Nanobody design against the energy transducer TonB from Pedobacter

Target sequence: MKKIALILLVSILGYHLGQAQTTTKGDELYSFVALKNPPQFPGGLPKFYKFLSDNLKYPAAARAKNIKGNVFASFVIEKDGSLGDIKILRGLGSGTEEEAERVLKSSPKWKPGSLNGKPVRTQYNIPIKFFPN

Starting nanobody (both chains are numbered sequentially): EVQLVESGGGLVQPGGSLRLSCAASGRDVIFFDYGWFRQAPGKGRELVASIGAGSDFTYYPDSVEGRFTISRDNAKRMVYLQMNSLRAEDTAVYYCAAGVLIGGKFETVYWGQGTQVTVSS

Modelled complex:
Amino acid sequence: MKKIALILLVSILGYHLGQAQTTTKGDELYSFVALKNPPQFPGGLPKFYKFLSDNLKYPAAARAKNIKGNVFASFVIEKDGSLGDIKILRGLGSGTEEEAERVLKSSPKWKPGSLNGKPVRTQYNIPIKFFPN
Amino acid sequence: EVQLVESGGGLVQPGGSLRLSCAASGRDVIFFDYGWFRQAPGKGRELVASIGAGSDFTYYPDSVEGRFTISRDNAKRMVYLQMNSLRAEDTAVYYCAAGVLIGGKFETVYWGQGTQVTVSS
Repeated sequence: MKKIALILLVSILGYHLGQAQTTTKGDELYSFVALKNPPQFPGGLPKFYKFLSDNLKYPAAARAKNIKGNVFASFVIEKDGSLGDIKILRGLGSGTEEEAERVLKSSPKWKPGSLNGKPVRTQYNIPIKFFPN
Repeated sequence: EVQLVESGGGLVQPGGSLRLSCAASGRDVIFFDYGWFRQAPGKGRELVASIGAGSDFTYYPDSVEGRFTISRDNAKRMVYLQMNSLRAEDTAVYYCAAGVLIGGKFETVYWGQGTQVTVSS
């Protein structure tokens, strides 16, 4: 059973026990929607949506139940452009959570977001559309 | 599988202040974006504040901008709405929502049950 990070804070301002926080100066997490220089998928966001569309495999169990809708996912684009911390915030069942995670894990590296010319970690929350055909 | 419980509503005079709290429990609650909505009698729900998971983005409609402040404390799994300079038209049931921000638009995934705010004229 995987718990969401009990440890969101590291070092410079953190205490464990009386220092129980873990926070590092490099670990600050920015929202995609708030950055002037957000992360960029190779070829831009339209190419990212096409990547999702082209690689999504609608699960047989979901097709059998005619499941339609959005799987809501959260992930982090790291300073090196890799995707991490993938969470399925709300799935639809019948394999849709696993498929959403699989497709996101298959993403190429992004250009990371930046602030004041330096790369930052960015959280991106998105719907992944599951529709037959 | 996320539960949201609002508190802090009540009766307040015009010009007064209230602080609403939303306790979030369940899986992955700190990774959601959050919003506060309100619903006055006979009206639909309207967004009055939203905050990104990183706490670096907030949005307010013109009707409440400068008076309302949303904040979050991920360590306590709490979302807050500070409401100042309250007016009679702010009377409504206020709902906490966990969801996602898509291009500045808030899509709700989970709702709380609401807390009543009444501003007596």

All structures and binding effects here are computational predictions, and none was measured in an experiment.

Design 1. Binder Arg27 in CDR1 has no steady target contact, while Ile102 in CDR3 rests against target Pro127. What does Arg27→Glu + Ile102→Arg do? Result: The pair is predicted to be very damaging, and the starting nanobody remains the baseline. No reliable binding pose emerges. A charged arginine may suit the nonpolar proline ring poorly, although the charge reversal at 27 could also matter.

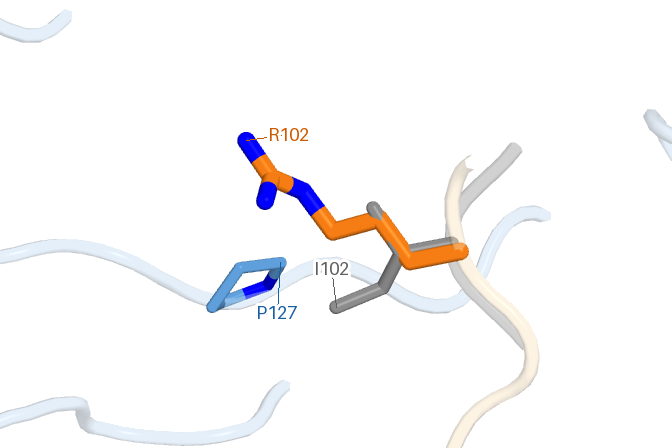
Ile102→Arg overlaid on the baseline pose near Pro127, with the old side chain gray, the new one orange and target residues blue. Here and below, any dashes link polar atoms that lie close in one sampled model; only those that persist from model to model count as bonds in the text.

Design 2. Binder Ser55 in CDR2 grazes target Ser31, and Gly103 in CDR3 grazes target Val33. How does Ser55→Val + Gly103→Tyr fare? Result: Predicted affinity is much lower, and the complex cannot be modelled with confidence. Such faint contacts do not explain the loss, though bulkier side chains might disturb the loops.

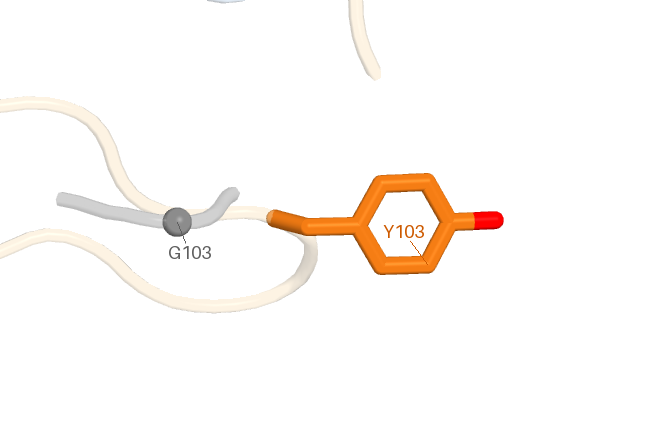
Gly103→Tyr overlaid on the baseline pose, with no target residue close enough to draw.

Design 3. Binder Ile30 in CDR1 makes no lasting contact, and Val109 in CDR3 lies against target Phe72 and Arg90. What follows from Ile30→Val + Val109→Gln? Result: Binding is predicted to weaken sharply, leaving no dependable pose. A polar amide is plausibly a poor partner for the phenylalanine ring and the arginine's hydrocarbon stem.

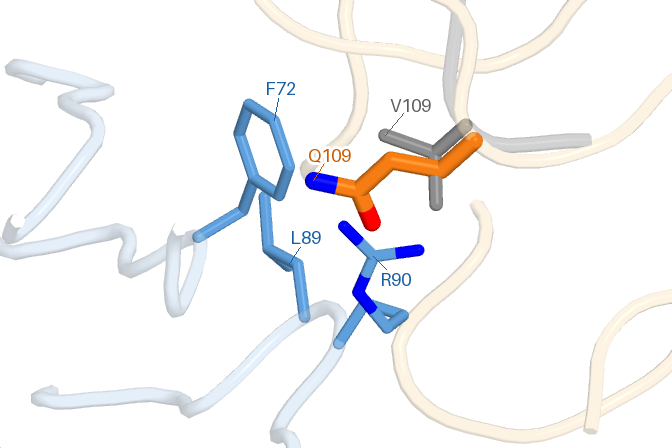
Val109→Gln overlaid on the baseline pose beside target Phe72, Leu89 and Arg90.

Design 4. Binder Ala53 in CDR2 brushes target Ser31, Gln123 and Asn125, while Glu107 in CDR3 leans on target Phe72. What is the effect of Ala53→Val + Glu107→Leu? Result: This combination is predicted to be highly damaging, and its placement is uncertain. Valine may crowd its polar neighbours, or leucine may fail to replace the longer, charged glutamate.

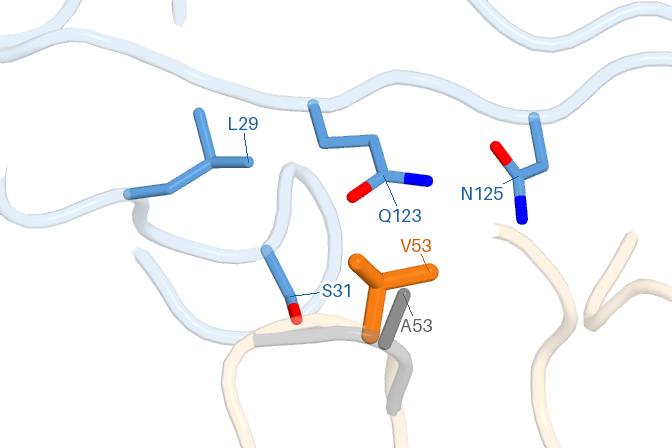
Ala53→Val overlaid on the baseline pose near target Ser31, Gln123 and Asn125.

Design 5. Binder Asp33 in CDR1 hydrogen-bonds to target Asn125. Binder Ile102 meets target Pro127, and Val109 meets target Phe72 and Arg90. How does Asp33→His + Ile102→Leu + Val109→Glu compare? Result: Predicted affinity falls steeply, with no trustworthy pose. Disturbing the hydrogen bond and placing a charge beside Phe72 are both possible causes.

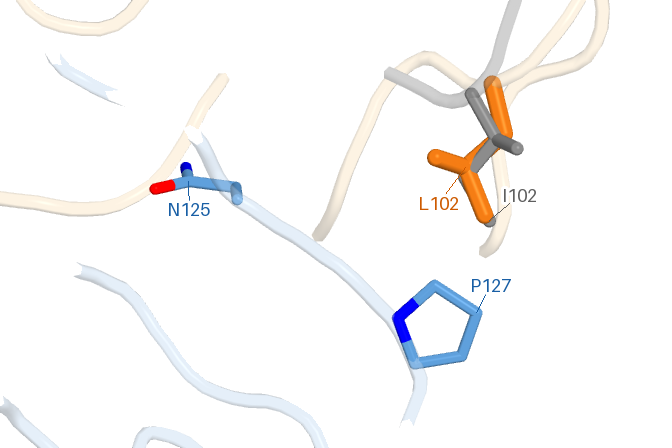
Ile102→Leu overlaid on the baseline pose near target Asn125 and Pro127.

Design 6. In the binder's CDR2, Asp56 has no steady partner, and Phe57 covers Val33 and Ala34 on a target helix. What happens with Asp56→Ala + Phe57→Leu? Result: The mutations are predicted to be tolerated, with little change, but are not carried forward. The binder shifts, Ala56 remains unengaged, and Leu57 touches only Val33. A smaller hydrophobic side chain apparently suffices here.

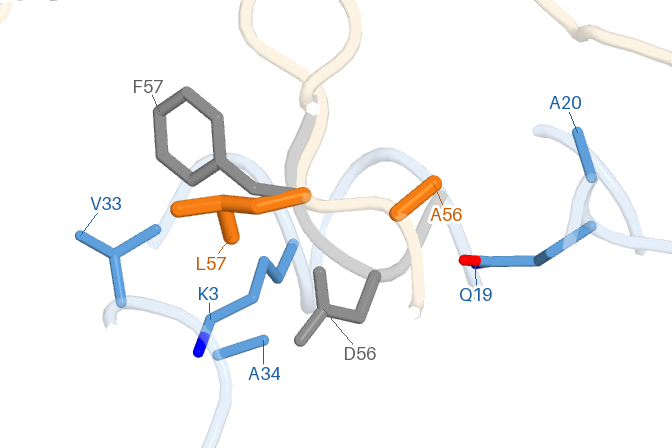
Asp56→Ala + Phe57→Leu with target residues including Val33 and Ala34, the old binder overlaid on the new pose.

Design 7. Binder Gly52 in CDR2 just reaches target Ser31, and Ile102 sits on target Pro127. Does Gly52→Val + Ile102→Leu alter binding? Result: Predicted affinity is about the same, so the baseline stands. In a shifted pose, Val52 packs against target Ser31 and Val33, and Leu102 against Tyr124 and Pro127. The added contacts bring no net gain, but they suggest that Leu102 alone does not account for design 5.

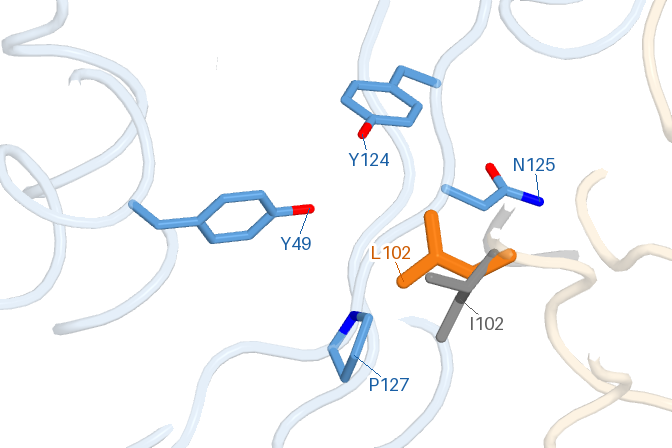
Ile102→Leu near target Tyr49, Tyr124 and Pro127, the old binder overlaid on the new pose.

Design 8. Binder Asp56 lacks a steady contact, whereas Val109 adjoins target Phe72 and Arg90. What comes of Asp56→Asn + Val109→Gly? Result: The pair is predicted to weaken binding greatly, and no clear pose is found. Since design 6 tolerates losing Asp56, the likelier cause is glycine, which has no side chain to cover Phe72.

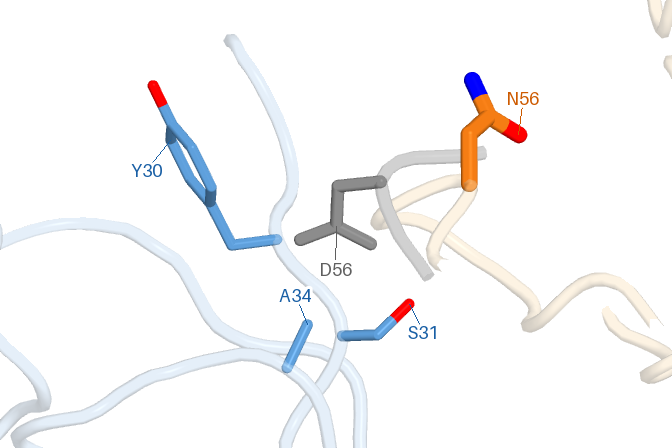
Asp56→Asn overlaid on the baseline pose near target Tyr30, Ser31 and Ala34.

Design 9. Binder Phe31 in CDR1 lies against target Lys87, and its backbone hydrogen-bonds to target Gln123 and Asn125. Binder Gly103 skims target Val33, while Val109 contacts target Phe72 and Arg90. How does Phe31→Tyr + Gly103→Asp + Val109→Ile fare? Result: The trio is predicted to be advantageous and becomes the baseline. The pose moves, with Tyr31 keeping the Lys87 contact and the Gln123 bond, and Asp103 still only skimming Val33. Ile109 keeps both partners and may cover them more fully, but no single mutation can be credited.

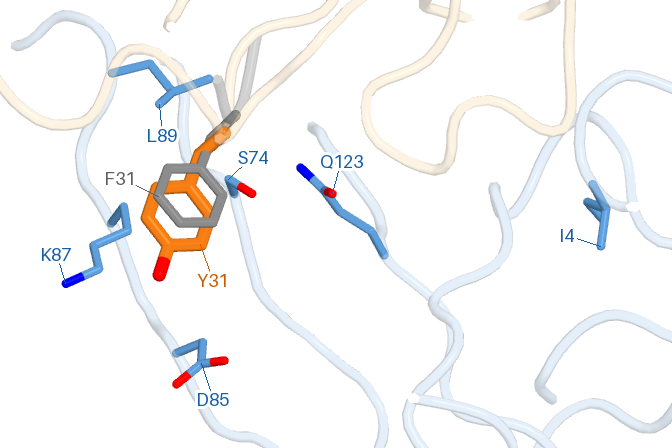
Phe31→Tyr with target residues including Lys87, Leu89 and Gln123.

Design 10. Binder Asp56 now nestles against target Tyr30 and Ser31, hydrogen-bonding to the serine's side chain and backbone. Binder Val100 in CDR3 touches target Phe72 and Asn125. What does Asp56→Arg + Val100→Ile do? Result: Predicted affinity is far lower, and no pose is convincing. Arginine cannot accept hydrogen bonds as aspartate does, and isoleucine may overfill the space at 100.

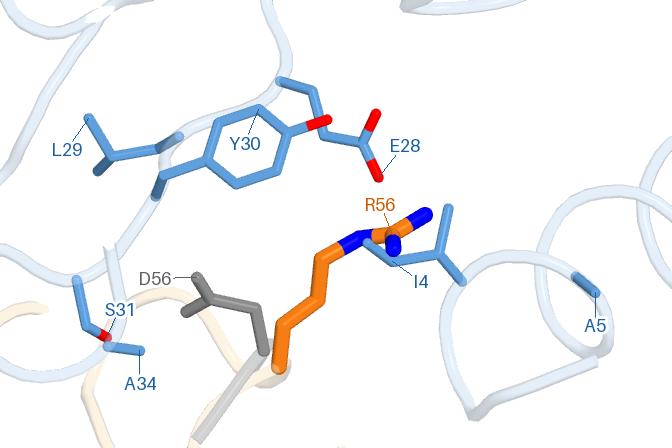
Asp56→Arg overlaid on the baseline pose near target Tyr30, Ser31 and Ala34.

Design 11. Binder Asp56 again starts at target Tyr30 and Ser31, and Val100 at target Phe72 and Asn125. What about Asp56→Phe + Val100→Ser? Result: These mutations are predicted to be severely damaging. The binder moves, Phe56 finds no steady partner, and Ser100 loses Phe72 while touching and hydrogen-bonding to Asn125. Binder Gly54 gains a backbone bond to target Gln123, but the new bonds seemingly cannot offset the lost contacts.

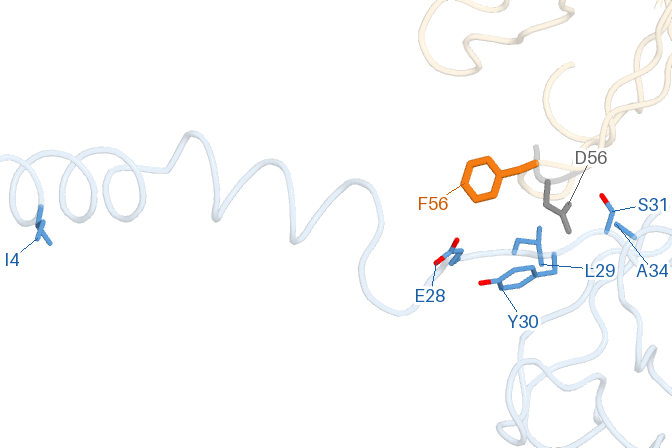
Asp56→Phe near target Tyr30, Ser31 and Ala34.

Design 12. Binder Asp28 in CDR1 rests on target Lys87, and Leu101 in CDR3 lightly touches target Val33 and Asn125. What is the effect of Asp28→Leu + Leu101→Phe? Result: The pair is predicted to strengthen binding, and both mutations join the baseline. In the adjusted pose, Leu28 still meets Lys87, Phe101 only brushes Val33, and binder Ile102 gains target Ile126. Leucine may suit the lysine's hydrocarbon stem, though the gain could equally come from CDR3 settling differently.

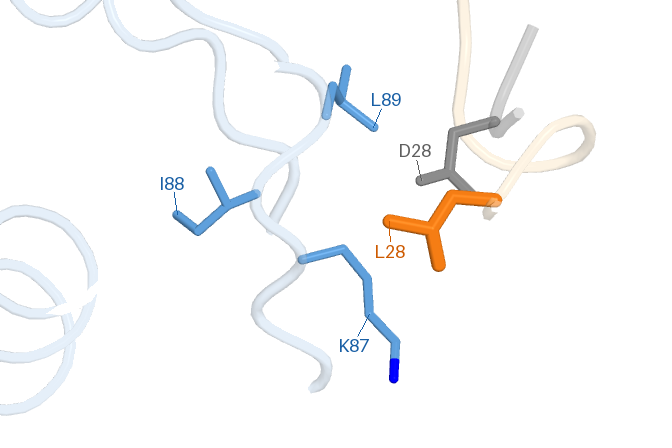
Asp28→Leu beside target Lys87, Ile88 and Leu89.

Design 13. Binder Phe32 in CDR1 contacts target Leu89, Tyr59 in CDR2 contacts target Lys2 and Lys3, and Ile109 contacts target Phe72 and Arg90. How does Phe32→Tyr + Tyr59→Glu + Ile109→Leu compare? Result: Predicted affinity is lower, and the baseline holds. Tyr32 and Leu109 keep their partners and add hydrogen bonds involving the backbone, to Leu89 and Arg90 respectively, but Glu59 disengages. As the pose shifts, binder Ile102 trades target Ile126 for Phe72, and Tyr31 loses a backbone bond to target Asn125 that is present in the baseline. The losses apparently outweigh the gains.

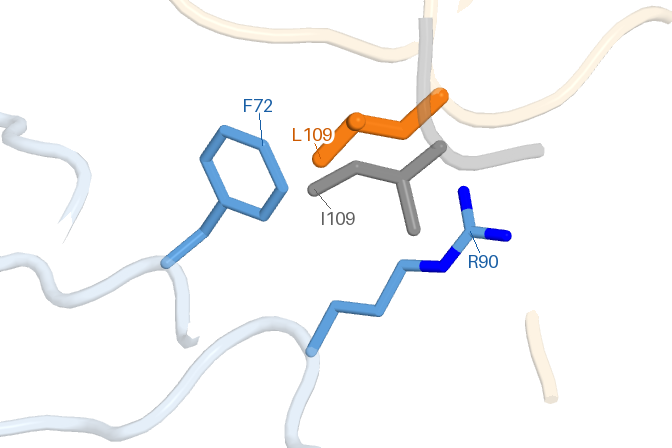
Ile109→Leu beside target Phe72 and Arg90.

Design 14. Binder Thr58 in CDR2 shares a backbone-to-backbone hydrogen bond with target Ala5, and Ile102 lies against target Ile126 and Pro127. What follows from Thr58→Leu + Ile102→Val? Result: Predicted affinity is higher, making this the new baseline. The binder repositions so that Leu58 meets target Val33, while Phe57 slips off Val33 and Ala34. Val102 keeps only Pro127, and binder Asp33 and Ala53 gain packing against target Asn125 and Gln123 respectively. A closer fit along that strand may explain the benefit.

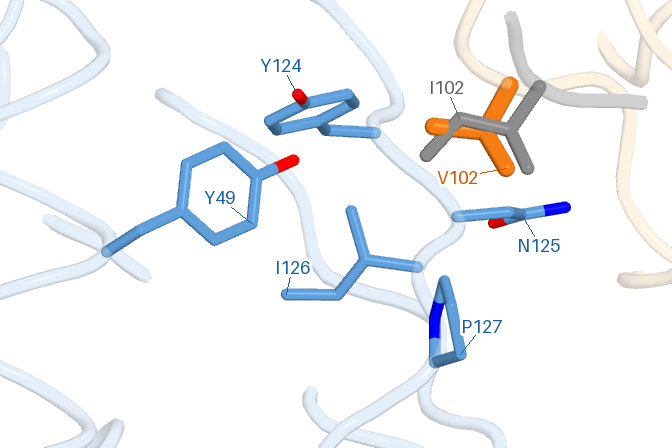
Ile102→Val near target Tyr124, Ile126 and Pro127.

Design 15. Binder Leu28 leans on target Lys87, while Tyr110 in CDR3 now only grazes target Leu89 and Arg90. What happens with Leu28→Arg + Tyr110→Arg? Result: Binding is predicted to weaken markedly. In a changed pose, Arg28 gives up Lys87 for a hydrogen bond to the backbone of target Ile88, and Arg110 has no steady contact. Repulsion from the positively charged Lys87 and Arg90 is a plausible reason.

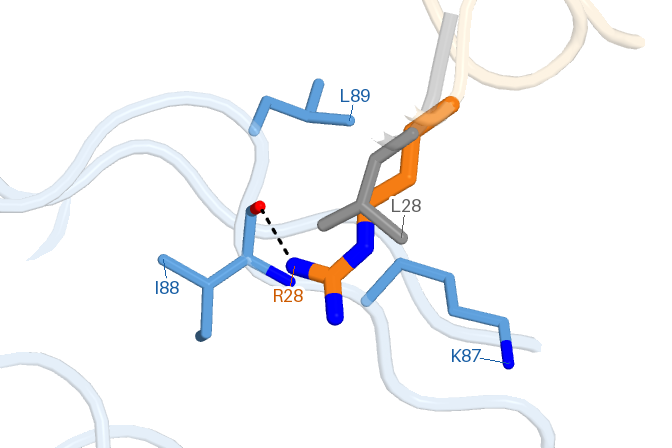
Leu28→Arg beside target Lys87, Ile88 and Leu89.

Design 16. Binder Phe32 covers target Leu89, and Ile109 covers target Phe72 and Arg90. How does Phe32→Glu + Ile109→Pro fare? Result: The combination is predicted to be very damaging, with no reliable pose. Glutamate would put a charge against leucine, and proline may distort the CDR3 backbone.

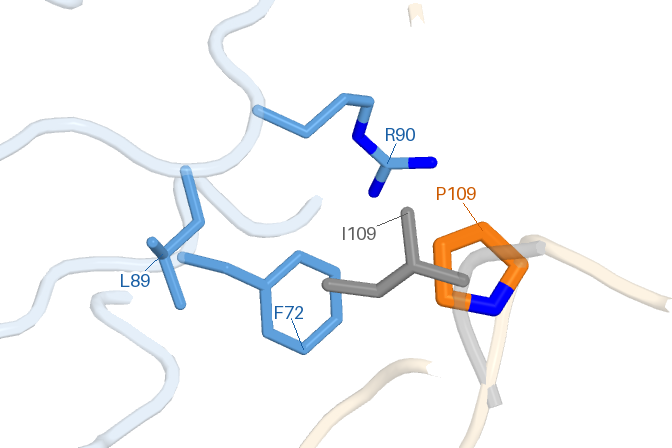
Ile109→Pro overlaid on the baseline pose near target Phe72, Leu89 and Arg90.

Design 17. Binder Phe32 sits against target Leu89, and Phe57 only just reaches target Ala34. What does Phe32→Leu + Phe57→Asp do? Result: Predicted affinity is much lower, so neither mutation is kept. Leu32 retains Leu89, while Asp57 hydrogen-bonds to target Ser31 and touches Ser31 and Val33. Binder Leu28 gains target Leu89 and Val100 gains Ile126, but Ala53 loses target Gln123 and Leu58 loses Val33. A charge beside Val33 may be costly, as may the missing ring at 32.

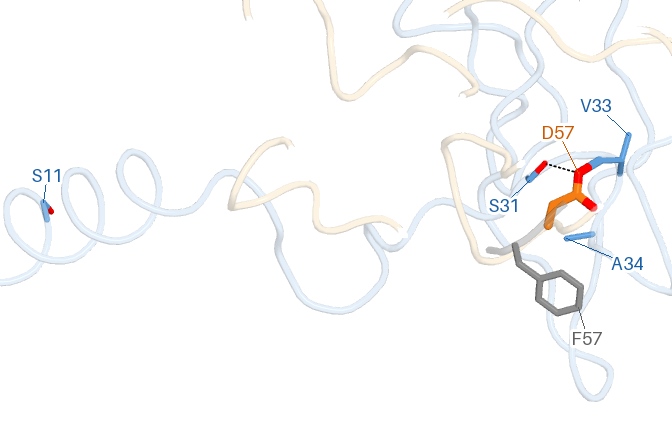
Phe32→Leu is not shown; the view is of Phe57→Asp near target Ser31, Val33 and Ala34.

The best design overall is design 14, which carries Asp28→Leu + Phe31→Tyr + Thr58→Leu + Leu101→Phe + Ile102→Val + Gly103→Asp + Val109→Ile. Its predicted affinity is far higher than the starting nanobody's, and its interface is modelled with confidence.

Final sequence: EVQLVESGGGLVQPGGSLRLSCAASGRLVIYFDYGWFRQAPGKGRELVASIGAGSDFLYYPDSVEGRFTISRDNAKRMVYLQMNSLRAEDTAVYYCAAGVFVDGKFETIYWGQGTQVTVSS

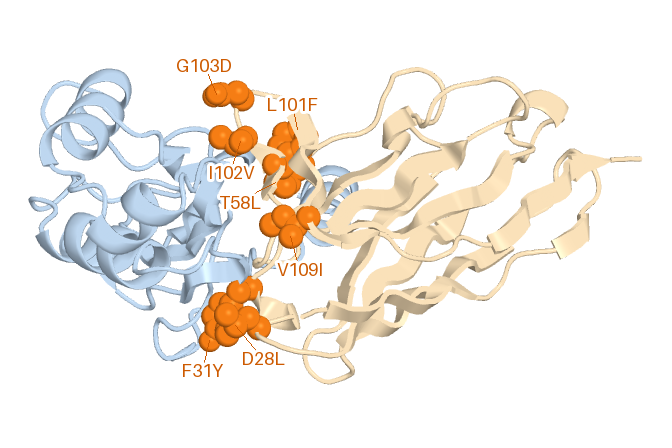
The final complex, with the target pale blue, the binder pale orange and side chains that differ from the start as orange spheres.

The predictions favor a binder that lays hydrophobic side chains across the target's strands. In CDR3, that means valine at 100 against Phe72 and Asn125, a medium-sized aliphatic residue at 102 against Pro127, and isoleucine or valine at 109 against Phe72 and Arg90, with Glu107 also resting on Phe72. In CDR1, Leu28 and an aromatic residue at 31 cover target Lys87, and Phe32 covers Leu89. In CDR2, a small Ala53 fits against target Gln123, and Leu58 meets the helix at Val33.

The favored polar contacts run from binder Asp33 to target Asn125, from the backbone of Tyr31 to target Gln123 and Asn125, and from Asp56 and Arg27 to the backbones of target Ser31 and Ile88 respectively.

Because the mutations come in groups, the cautions are inferences. The predictions argue against polar residues, glycine or proline at binder position 109, charges at 32, 57 or 102, bulky replacements for an engaged Asp56, and arginines at 28 and 110 near the target's Lys87 and Arg90. They also disfavor trading hydrophobic packing for extra hydrogen bonds.